Q: Which surface of the target does this binder cover?

A: It covers a patch of helices and loops on a NodB homology domain-containing protein from Bacteria candidate phyla. The patch mixes nonpolar side chains and exposed backbone with arginines and glutamates. All the structures and binding changes discussed here come from computation, not measurement.

Q: The target sequence is: MTPPPAATAPPPRWPRDARAACAFTFDLDAETLWMARGITEPVTLSQGRFGPVEALPRILEILRGADIRSSFFIPAWVASHYPDAVRAIAAAGHEVGCHGDEHERVSELPPDREEAILLKSLEVLTPLAGKRPVGYRAPAWQFSPNTLGLIARHGFDYSSNMMDRLVPYLHPPIEGRSLVEIPVSWVLDDAPFFMFTGQRSVQAPGPVLQGWLTEFDGISEVHGVTNFTFHPQIIGRPSRLACLRELVDHVRHTPRIWVAPLAEISTHWRQIAGG

The starting design, a 74-residue minibinder, is: GMTPYEIIMEMLQIILDMFDILDQQQDEVEAALAENPDDEELKAKLEALIQMKKALKEIGKALSKMAEELAKQQ

Predicted starting complex, target first:
Amino acid sequence: MTPPPAATAPPPRWPRDARAACAFTFDLDAETLWMARGITEPVTLSQGRFGPVEALPRILEILRGADIRSSFFIPAWVASHYPDAVRAIAAAGHEVGCHGDEHERVSELPPDREEAILLKSLEVLTPLAGKRPVGYRAPAWQFSPNTLGLIARHGFDYSSNMMDRLVPYLHPPIEGRSLVEIPVSWVLDDAPFFMFTGQRSVQAPGPVLQGWLTEFDGISEVHGVTNFTFHPQIIGRPSRLACLRELVDHVRHTPRIWVAPLAEISTHWRQIAGG
Amino acid sequence: GMTPYEIIMEMLQIILDMFDILDQQQDEVEAALAENPDDEELKAKLEALIQMKKALKEIGKALSKMAEELAKQQ
Repeated sequence: MTPPPAATAPPPRWPRDARAACAFTFDLDAETLWMARGITEPVTLSQGRFGPVEALPRILEILRGADIRSSFFIPAWVASHYPDAVRAIAAAGHEVGCHGDEHERVSELPPDREEAILLKSLEVLTPLAGKRPVGYRAPAWQFSPNTLGLIARHGFDYSSNMMDRLVPYLHPPIEGRSLVEIPVSWVLDDAPFFMFTGQRSVQAPGPVLQGWLTEFDGISEVHGVTNFTFHPQIIGRPSRLACLRELVDHVRHTPRIWVAPLAEISTHWRQIAGG
Repeated sequence: GMTPYEIIMEMLQIILDMFDILDQQQDEVEAALAENPDDEELKAKLEALIQMKKALKEIGKALSKMAEELAKQQ
């Protein structure tokens, strides 16, 4: 399934003579991150409520001010409990993608349960978003043996889960369909640096921002796709939101960067990989 | 002196920390299984990790209910 190393391939032909692409993406987990671990205690869960209630409007304003369209991966539970948040995301022109139901790790599910969750996601999200999701990001970024087959069969265009490349690639055909992969990386995520745990200290925003800027510049030099993956309840705290503002500004003032939602990147990659 | 409520909230944090450890171990086992899908020892270890996480989830639910009840008594 692994294509040849991209280091020897010609640079991709990105739109409008861009040398690299960048996506700002958000996993709107809300309470589901804690619920998946059995936590129903309200004070602890309130950390998640911050995402759709307080953080999201501020994130949407930053994106609007920078003329950026983004991708939001939304658990079905979140869509059901915060339907106005999903409607606001879609009304602002952002992509809505699937992110399971209650943040269940799909590798732990029987195949019929995994499919039921995927179908529930499509059923709940489609009317709220005004269009059917075509993008999938698994909770915790882990697949089951059935995941690629299920999303291919149900009409998805892309997966954003693997961590193995700096550029998109096509998965081998499954049931006659090929999915685009748009990889992720923990170094482009906010949770490893900013999420409070008993295991590690929360990091200072300045050094983290510098790390993201350096990674973005490095990926851009090799003509890749920088796929930032944020969580509104984390990136949306005031000091972290300031980092997002600076990051967005840096990317927008970097020449020849195509900033787009993952669905558009997927469509483009499919065209150039097929042609 | 910690109050009973404070003790339960600390136990909830311990549950979350244990999930982080088990999830990391599970990531490693799943990566190894991707390379060796028929390895019976890896399959057994994966199942044990999943069962441990199911037990922790039930404990987390029980502790959550205890914390809510203690908070009502304050």

The first trial changes binder Asp23 to Gln. What is the predicted consequence for binding?

A: Decline. Asp23, on the binder's first helix, forms salt bridges with target Arg37 and Arg105. Gln hydrogen-bonds to Arg105 and rests against it, but loses Arg37. A neutral amide is probably a poor replacement for a negative charge between arginines. The starting design remains the current lead.

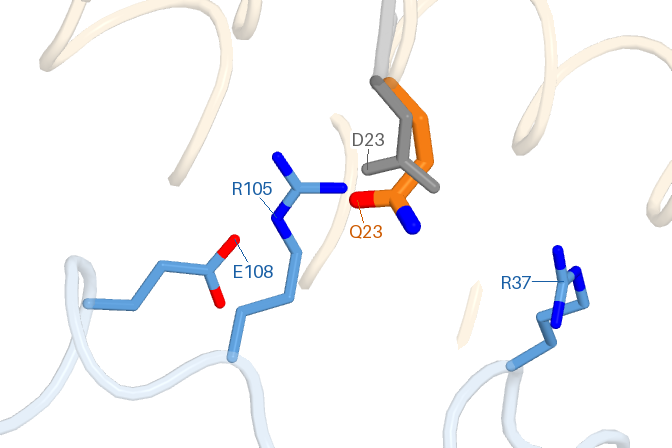
Binder Asp23 to Gln, with the old side chain gray, the new one orange, and target Arg37, Arg105 and Glu108 blue. The close-ups each come from a single predicted structure, whose polar contacts are dashed; the text goes by what most predictions agree on, which may be fewer bonds.

Q: In the model, does binder Met9 to Asn tighten or loosen the complex?

A: It loosens the modelled complex, so Met stays. Met9, on the first helix, lies against target Glu41, which the shorter, polar Asn hardly reaches. Binder Asp17 also stops packing against target Gly198. The lost packing may explain the decline.

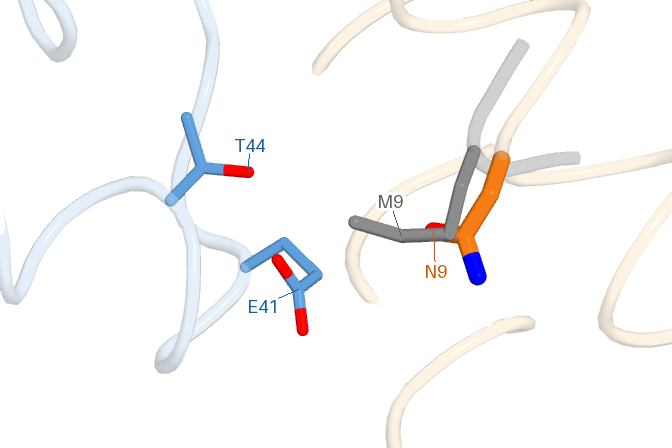
Binder Met9 to Asn, with target Glu41 and Thr44.

Q: Briefly, what is the expected effect of binder Leu12 to Ile?

A: It is expected to enhance binding. Leu12, on the first helix, contacts target Glu41, while Ile contacts both Glu41 and Ile39. Branching closer to the backbone seems to give this nonpolar side chain a better fit. This variant becomes the current lead.

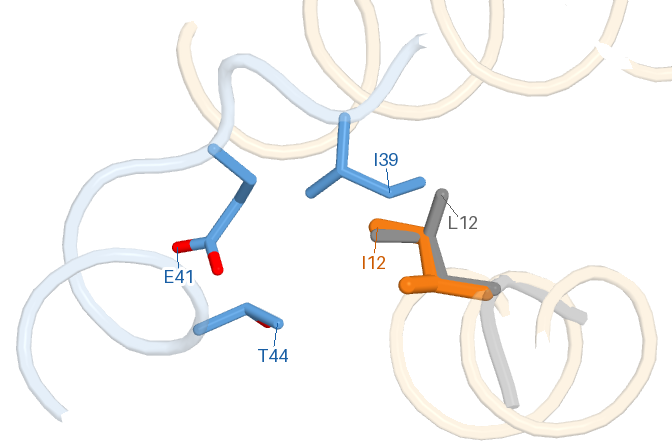
Binder Leu12 to Ile, with target Ile39, Glu41 and Thr44.

Q: What verdict describes the predicted binding change for binder Asp27 to Asn?

A: None. Asp27, on the first helix, forms a salt bridge with target Arg105. Asn instead hydrogen-bonds to target Arg105 and Gln142 and packs against the latter, which plausibly makes up for the missing charge. The current lead keeps Asp.

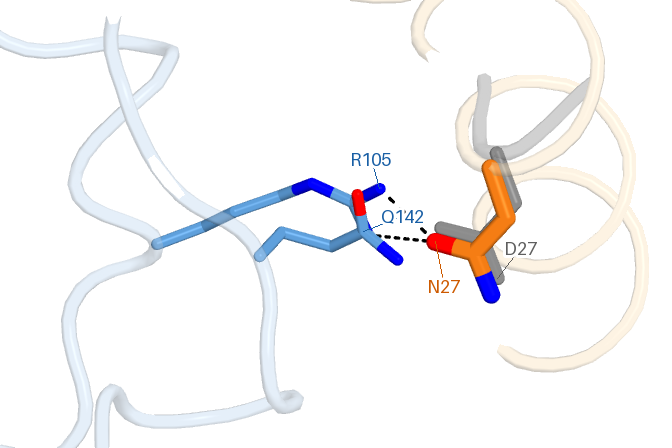
Binder Asp27 to Asn, with target Arg105 and Gln142.

Q: Does binder Met9 to Val make the computed complex tighter or looser?

A: The computed complex is looser. Val makes no lasting contact with the target, and a new hydrogen bond from binder Tyr5 to target Glu41 apparently does not compensate. Since polar Asn and nonpolar Val both fall short, reach is probably what Met offers. Met stays.

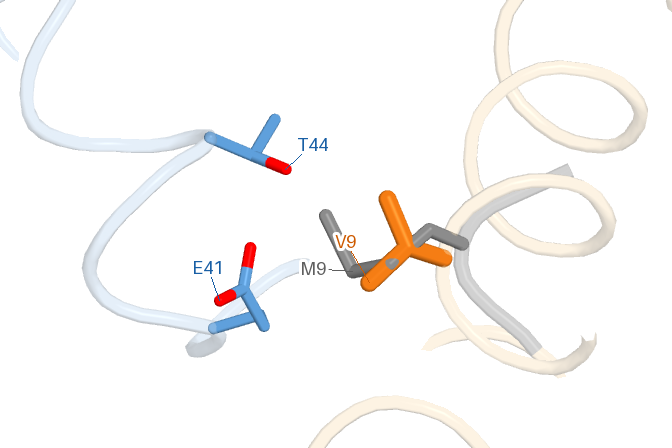
Binder Met9 to Val, with target Glu41 and Thr44.

Q: What effect is expected from binder Ile12 to Phe?

A: It is expected to diminish binding. Phe still contacts target Ile39 and Glu41, but other contacts shift. Binder Tyr5 gains a hydrogen bond to target Glu41, binder Ser64 bonds to the backbone of target Gly38, and binder Lys57 meets target Ala36. Meanwhile, binder Asp20 loses its salt bridge with target Arg37. The bulky ring may nudge the binder into a poorer fit. Ile is retained.

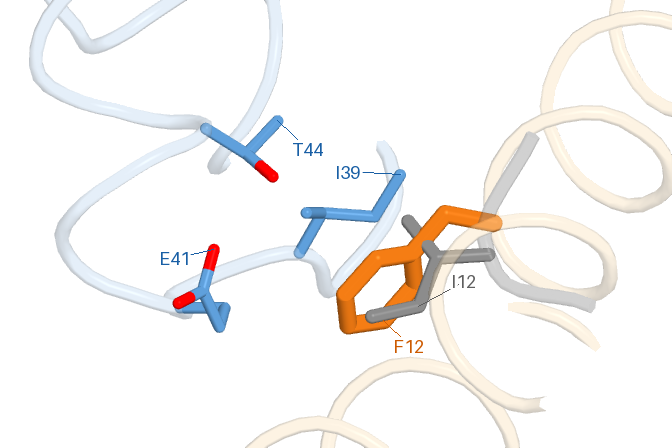
Binder Ile12 to Phe, with target Ile39, Glu41 and Thr44.

Q: What is the predicted consequence of binder Lys61 to Leu?

A: None. Lys61, on the second helix, packs against target Gly38, and their backbones share a hydrogen bond. Leu loses the packing but keeps the bond, suggesting that the backbone matters more here than the side chain. The current lead keeps Lys.

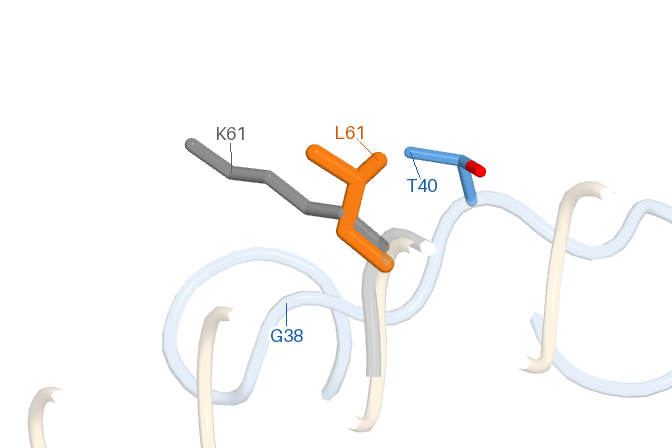
Binder Lys61 to Leu, with target Gly38 and Thr40.

Q: Does binder Gly60 to Ala tighten or loosen the modelled complex?

A: It tightens the modelled complex. Gly60, on the second helix, only grazes target Arg37, Gly38 and Ile39. Ala settles against Gly38, although binder Ile12 loses its contact with target Ile39. The added methyl probably fills a small gap, and alanine also generally favors a helix more than glycine does. Ala60 joins Ile12 in the current lead.

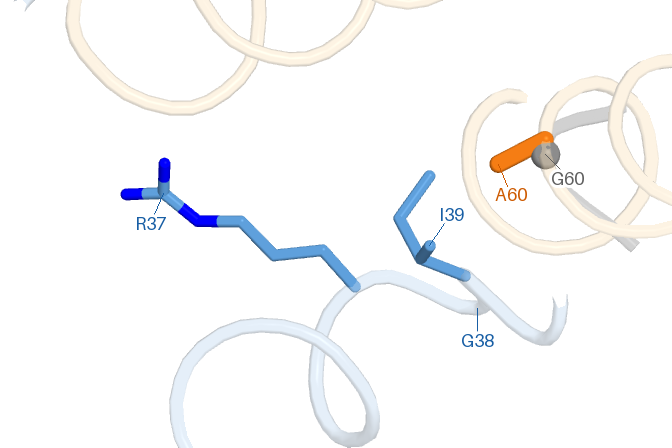
Binder Gly60 to Ala, with target Arg37, Gly38 and Ile39.

Q: What is expected when a trial combines binder Asp17 to Gly with Glu68 to Ile?

A: The pair is expected to enhance binding. On the first helix, Asp17 packs against target Gly198 and hydrogen-bonds to its backbone. Gly gives this up and merely brushes target Gly198 and Gln199, while binder Asp20 gains packing and a hydrogen bond with target Thr197.

On the second helix, Glu68 contacts target Pro42, whereas Ile contacts both Pro42 and Glu41. Replacing a negative charge near that glutamate with a nonpolar group may help, as may making room at position 17, but neither substitution is tested alone. Both enter the current lead.

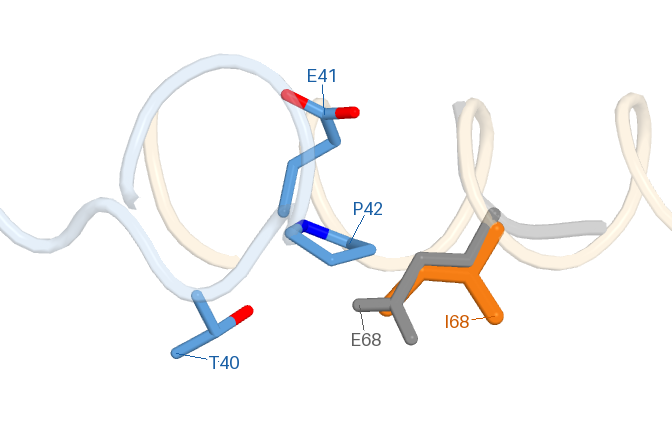
Binder Glu68 to Ile, with target Thr40, Glu41 and Pro42.

Q: Give me a word for the predicted consequence of binder Leu16 to Trp together with Ile68 to Met.

A: Decline, and a large one. In the current lead, Leu16 on the first helix nestles against target Trp34, Arg37 and Ile39, and Ile68 against target Glu41 and Pro42. The variant cannot be placed reliably on the target, so there are no new contacts to explain the result. Trp might crowd its site, but the effects of the substitutions cannot be separated. Neither is kept.

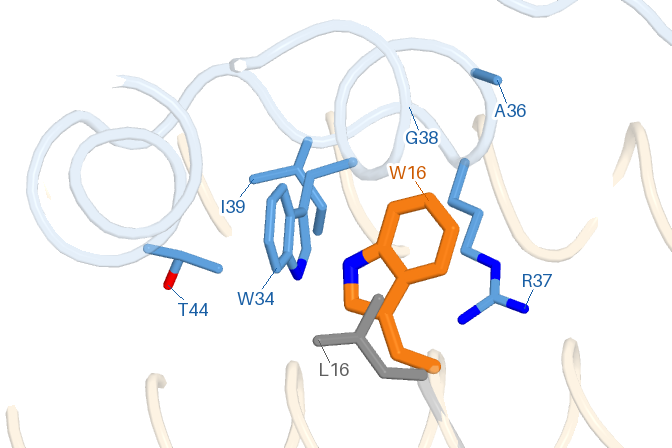
Binder Leu16 to Trp, overlaid on the earlier design's pose, with target Trp34, Arg37, Ile39 and their neighbors.

Q: In the model, does binder Leu16 to Met with Lys61 to Phe tighten or loosen the complex?

A: It loosens the modelled complex greatly. No dependable binding arrangement emerges, leaving the fate of the packing at position 16 and the backbone bond to target Gly38 unknown. Flexible Met may fit less snugly than Leu, or position 61 may tolerate Leu but not an aromatic ring. This trial cannot tell which, and the current lead stands.

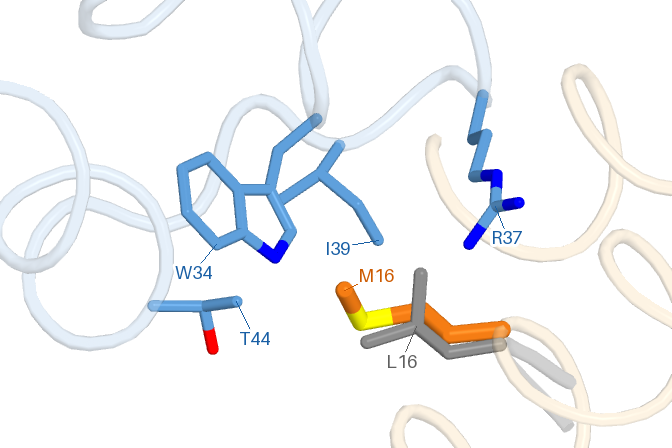
Binder Leu16 to Met, overlaid on the earlier design's pose, with target Trp34, Arg37, Ile39 and Thr44.

Q: In short, what is the expected effect of binder Leu16 to Phe alone?

A: It is expected to have essentially no effect. Phe keeps Leu's partners, adds target Leu33, Met195 and Thr197, and makes a backbone hydrogen bond with target Arg37. Binder Ile12 regains target Ile39, while binder Gln13 contacts target Phe196 and bonds to the backbone of Thr197.

However, binder Asp20 loses its hydrogen bond to target Thr197, binder Asp23 its salt bridge with target Arg37, and binder Ile68 its packing against target Glu41. A ring can evidently fit, but the gains and losses seem to cancel. Leu stays.

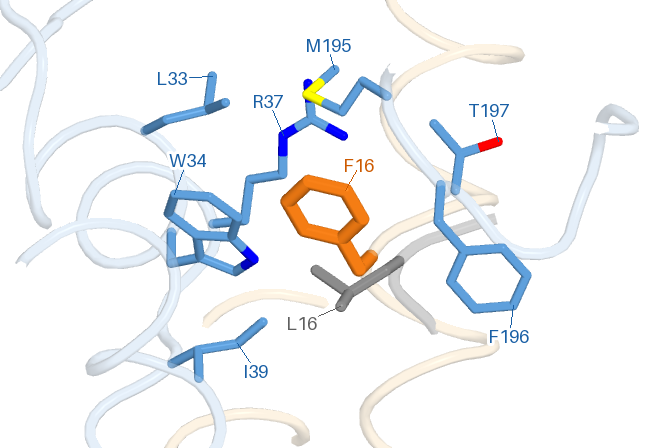
Binder Leu16 to Phe, with target Leu33, Trp34, Arg37, Ile39, Met195, Phe196 and Thr197.

Q: What binding change is predicted for binder Asp20 to Glu?

A: None. Asp20, on the first helix, pairs with target Arg37. The longer Glu pairs with target Arg200 instead, keeping the hydrogen bond and packing with target Thr197. Swapping arginines looks like an even trade, and the current lead keeps Asp.

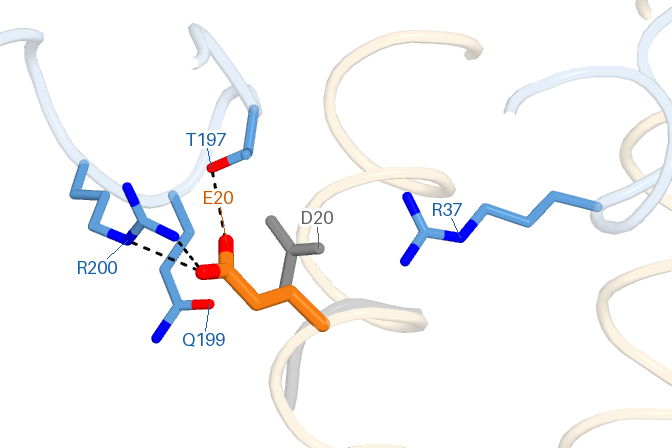
Binder Asp20 to Glu, with target Arg37, Thr197, Gln199 and Arg200.

Q: Does binder Leu16 to Phe with Phe19 to Pro tighten or loosen the computed complex?

A: It loosens the computed complex greatly. Phe19, on the first helix, lies against target Arg37, but Pro holds no stable contact. The binder sits differently, with Phe16 against target Arg69, Ala92 and Gly93 and making a backbone hydrogen bond with Arg69. Because Phe16 alone is tolerated, proline is the likely cause: it removes the aromatic ring and lacks the backbone NH that a helix needs. The pair is not carried forward.

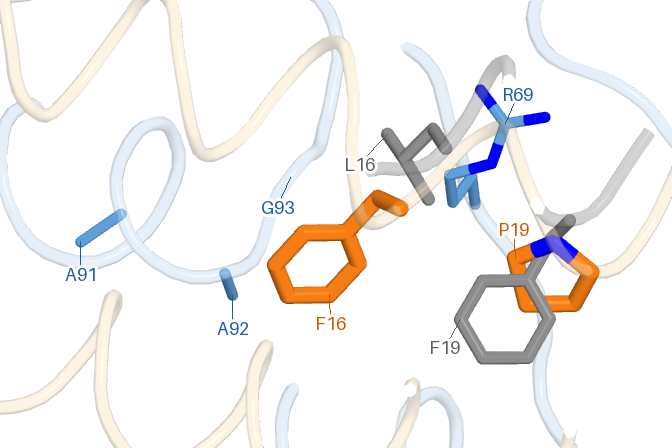
Binder Leu16 to Phe and Phe19 to Pro, with the earlier binder overlaid on the variant's pose beside target Arg69, Ala91, Ala92 and Gly93.

Q: Which design is best overall?

A: The one carrying Leu12 to Ile, Asp17 to Gly, Gly60 to Ala and Glu68 to Ile. It is predicted to bind far better than the starting design, and its interface is modelled with confidence.

Its sequence is: GMTPYEIIMEMIQIILGMFDILDQQQDEVEAALAENPDDEELKAKLEALIQMKKALKEIAKALSKMAIELAKQQ

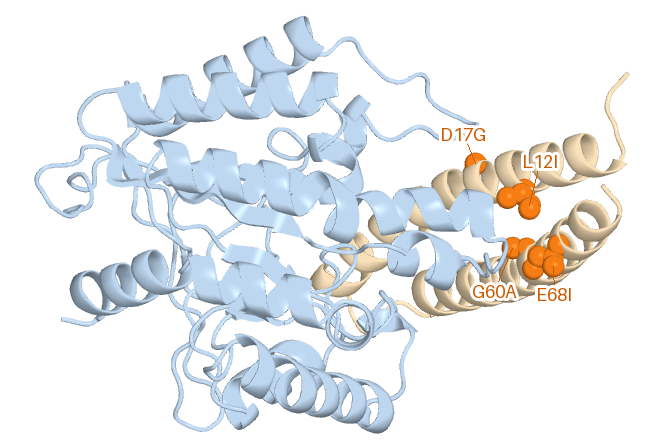
The final complex, with the target pale blue, the binder pale orange, and side chains that differ from the start as orange spheres.

Q: What does this target want from a binder?

A: The predictions favor acidic side chains facing its arginines: binder Asp20 and Asp23 at target Arg37, and binder Asp23, Asp27 and Glu30 at target Arg105. The charge appears to matter at position 23, while 20 accepts Glu and 27 accepts Asn.

They also favor well-fitted nonpolar packing around target Trp34, Arg37, Ile39 and Glu41. On the binder, that means a long Met at 9, Ile at 12, Leu or Phe at 16, and Phe at 19. The second helix follows the target from Gly38 to Pro42, with a small Ala at 60 and hydrogen bonds to the target backbone from positions 61 and 64. Binder Ile68 and Gly17 are favored as a pair.

The predictions argue against short side chains at binder position 9, a bulky ring at 12, a neutral amide at 23 and proline within the first helix. They also disfavor Trp16 combined with Met68, and Met16 combined with Phe61.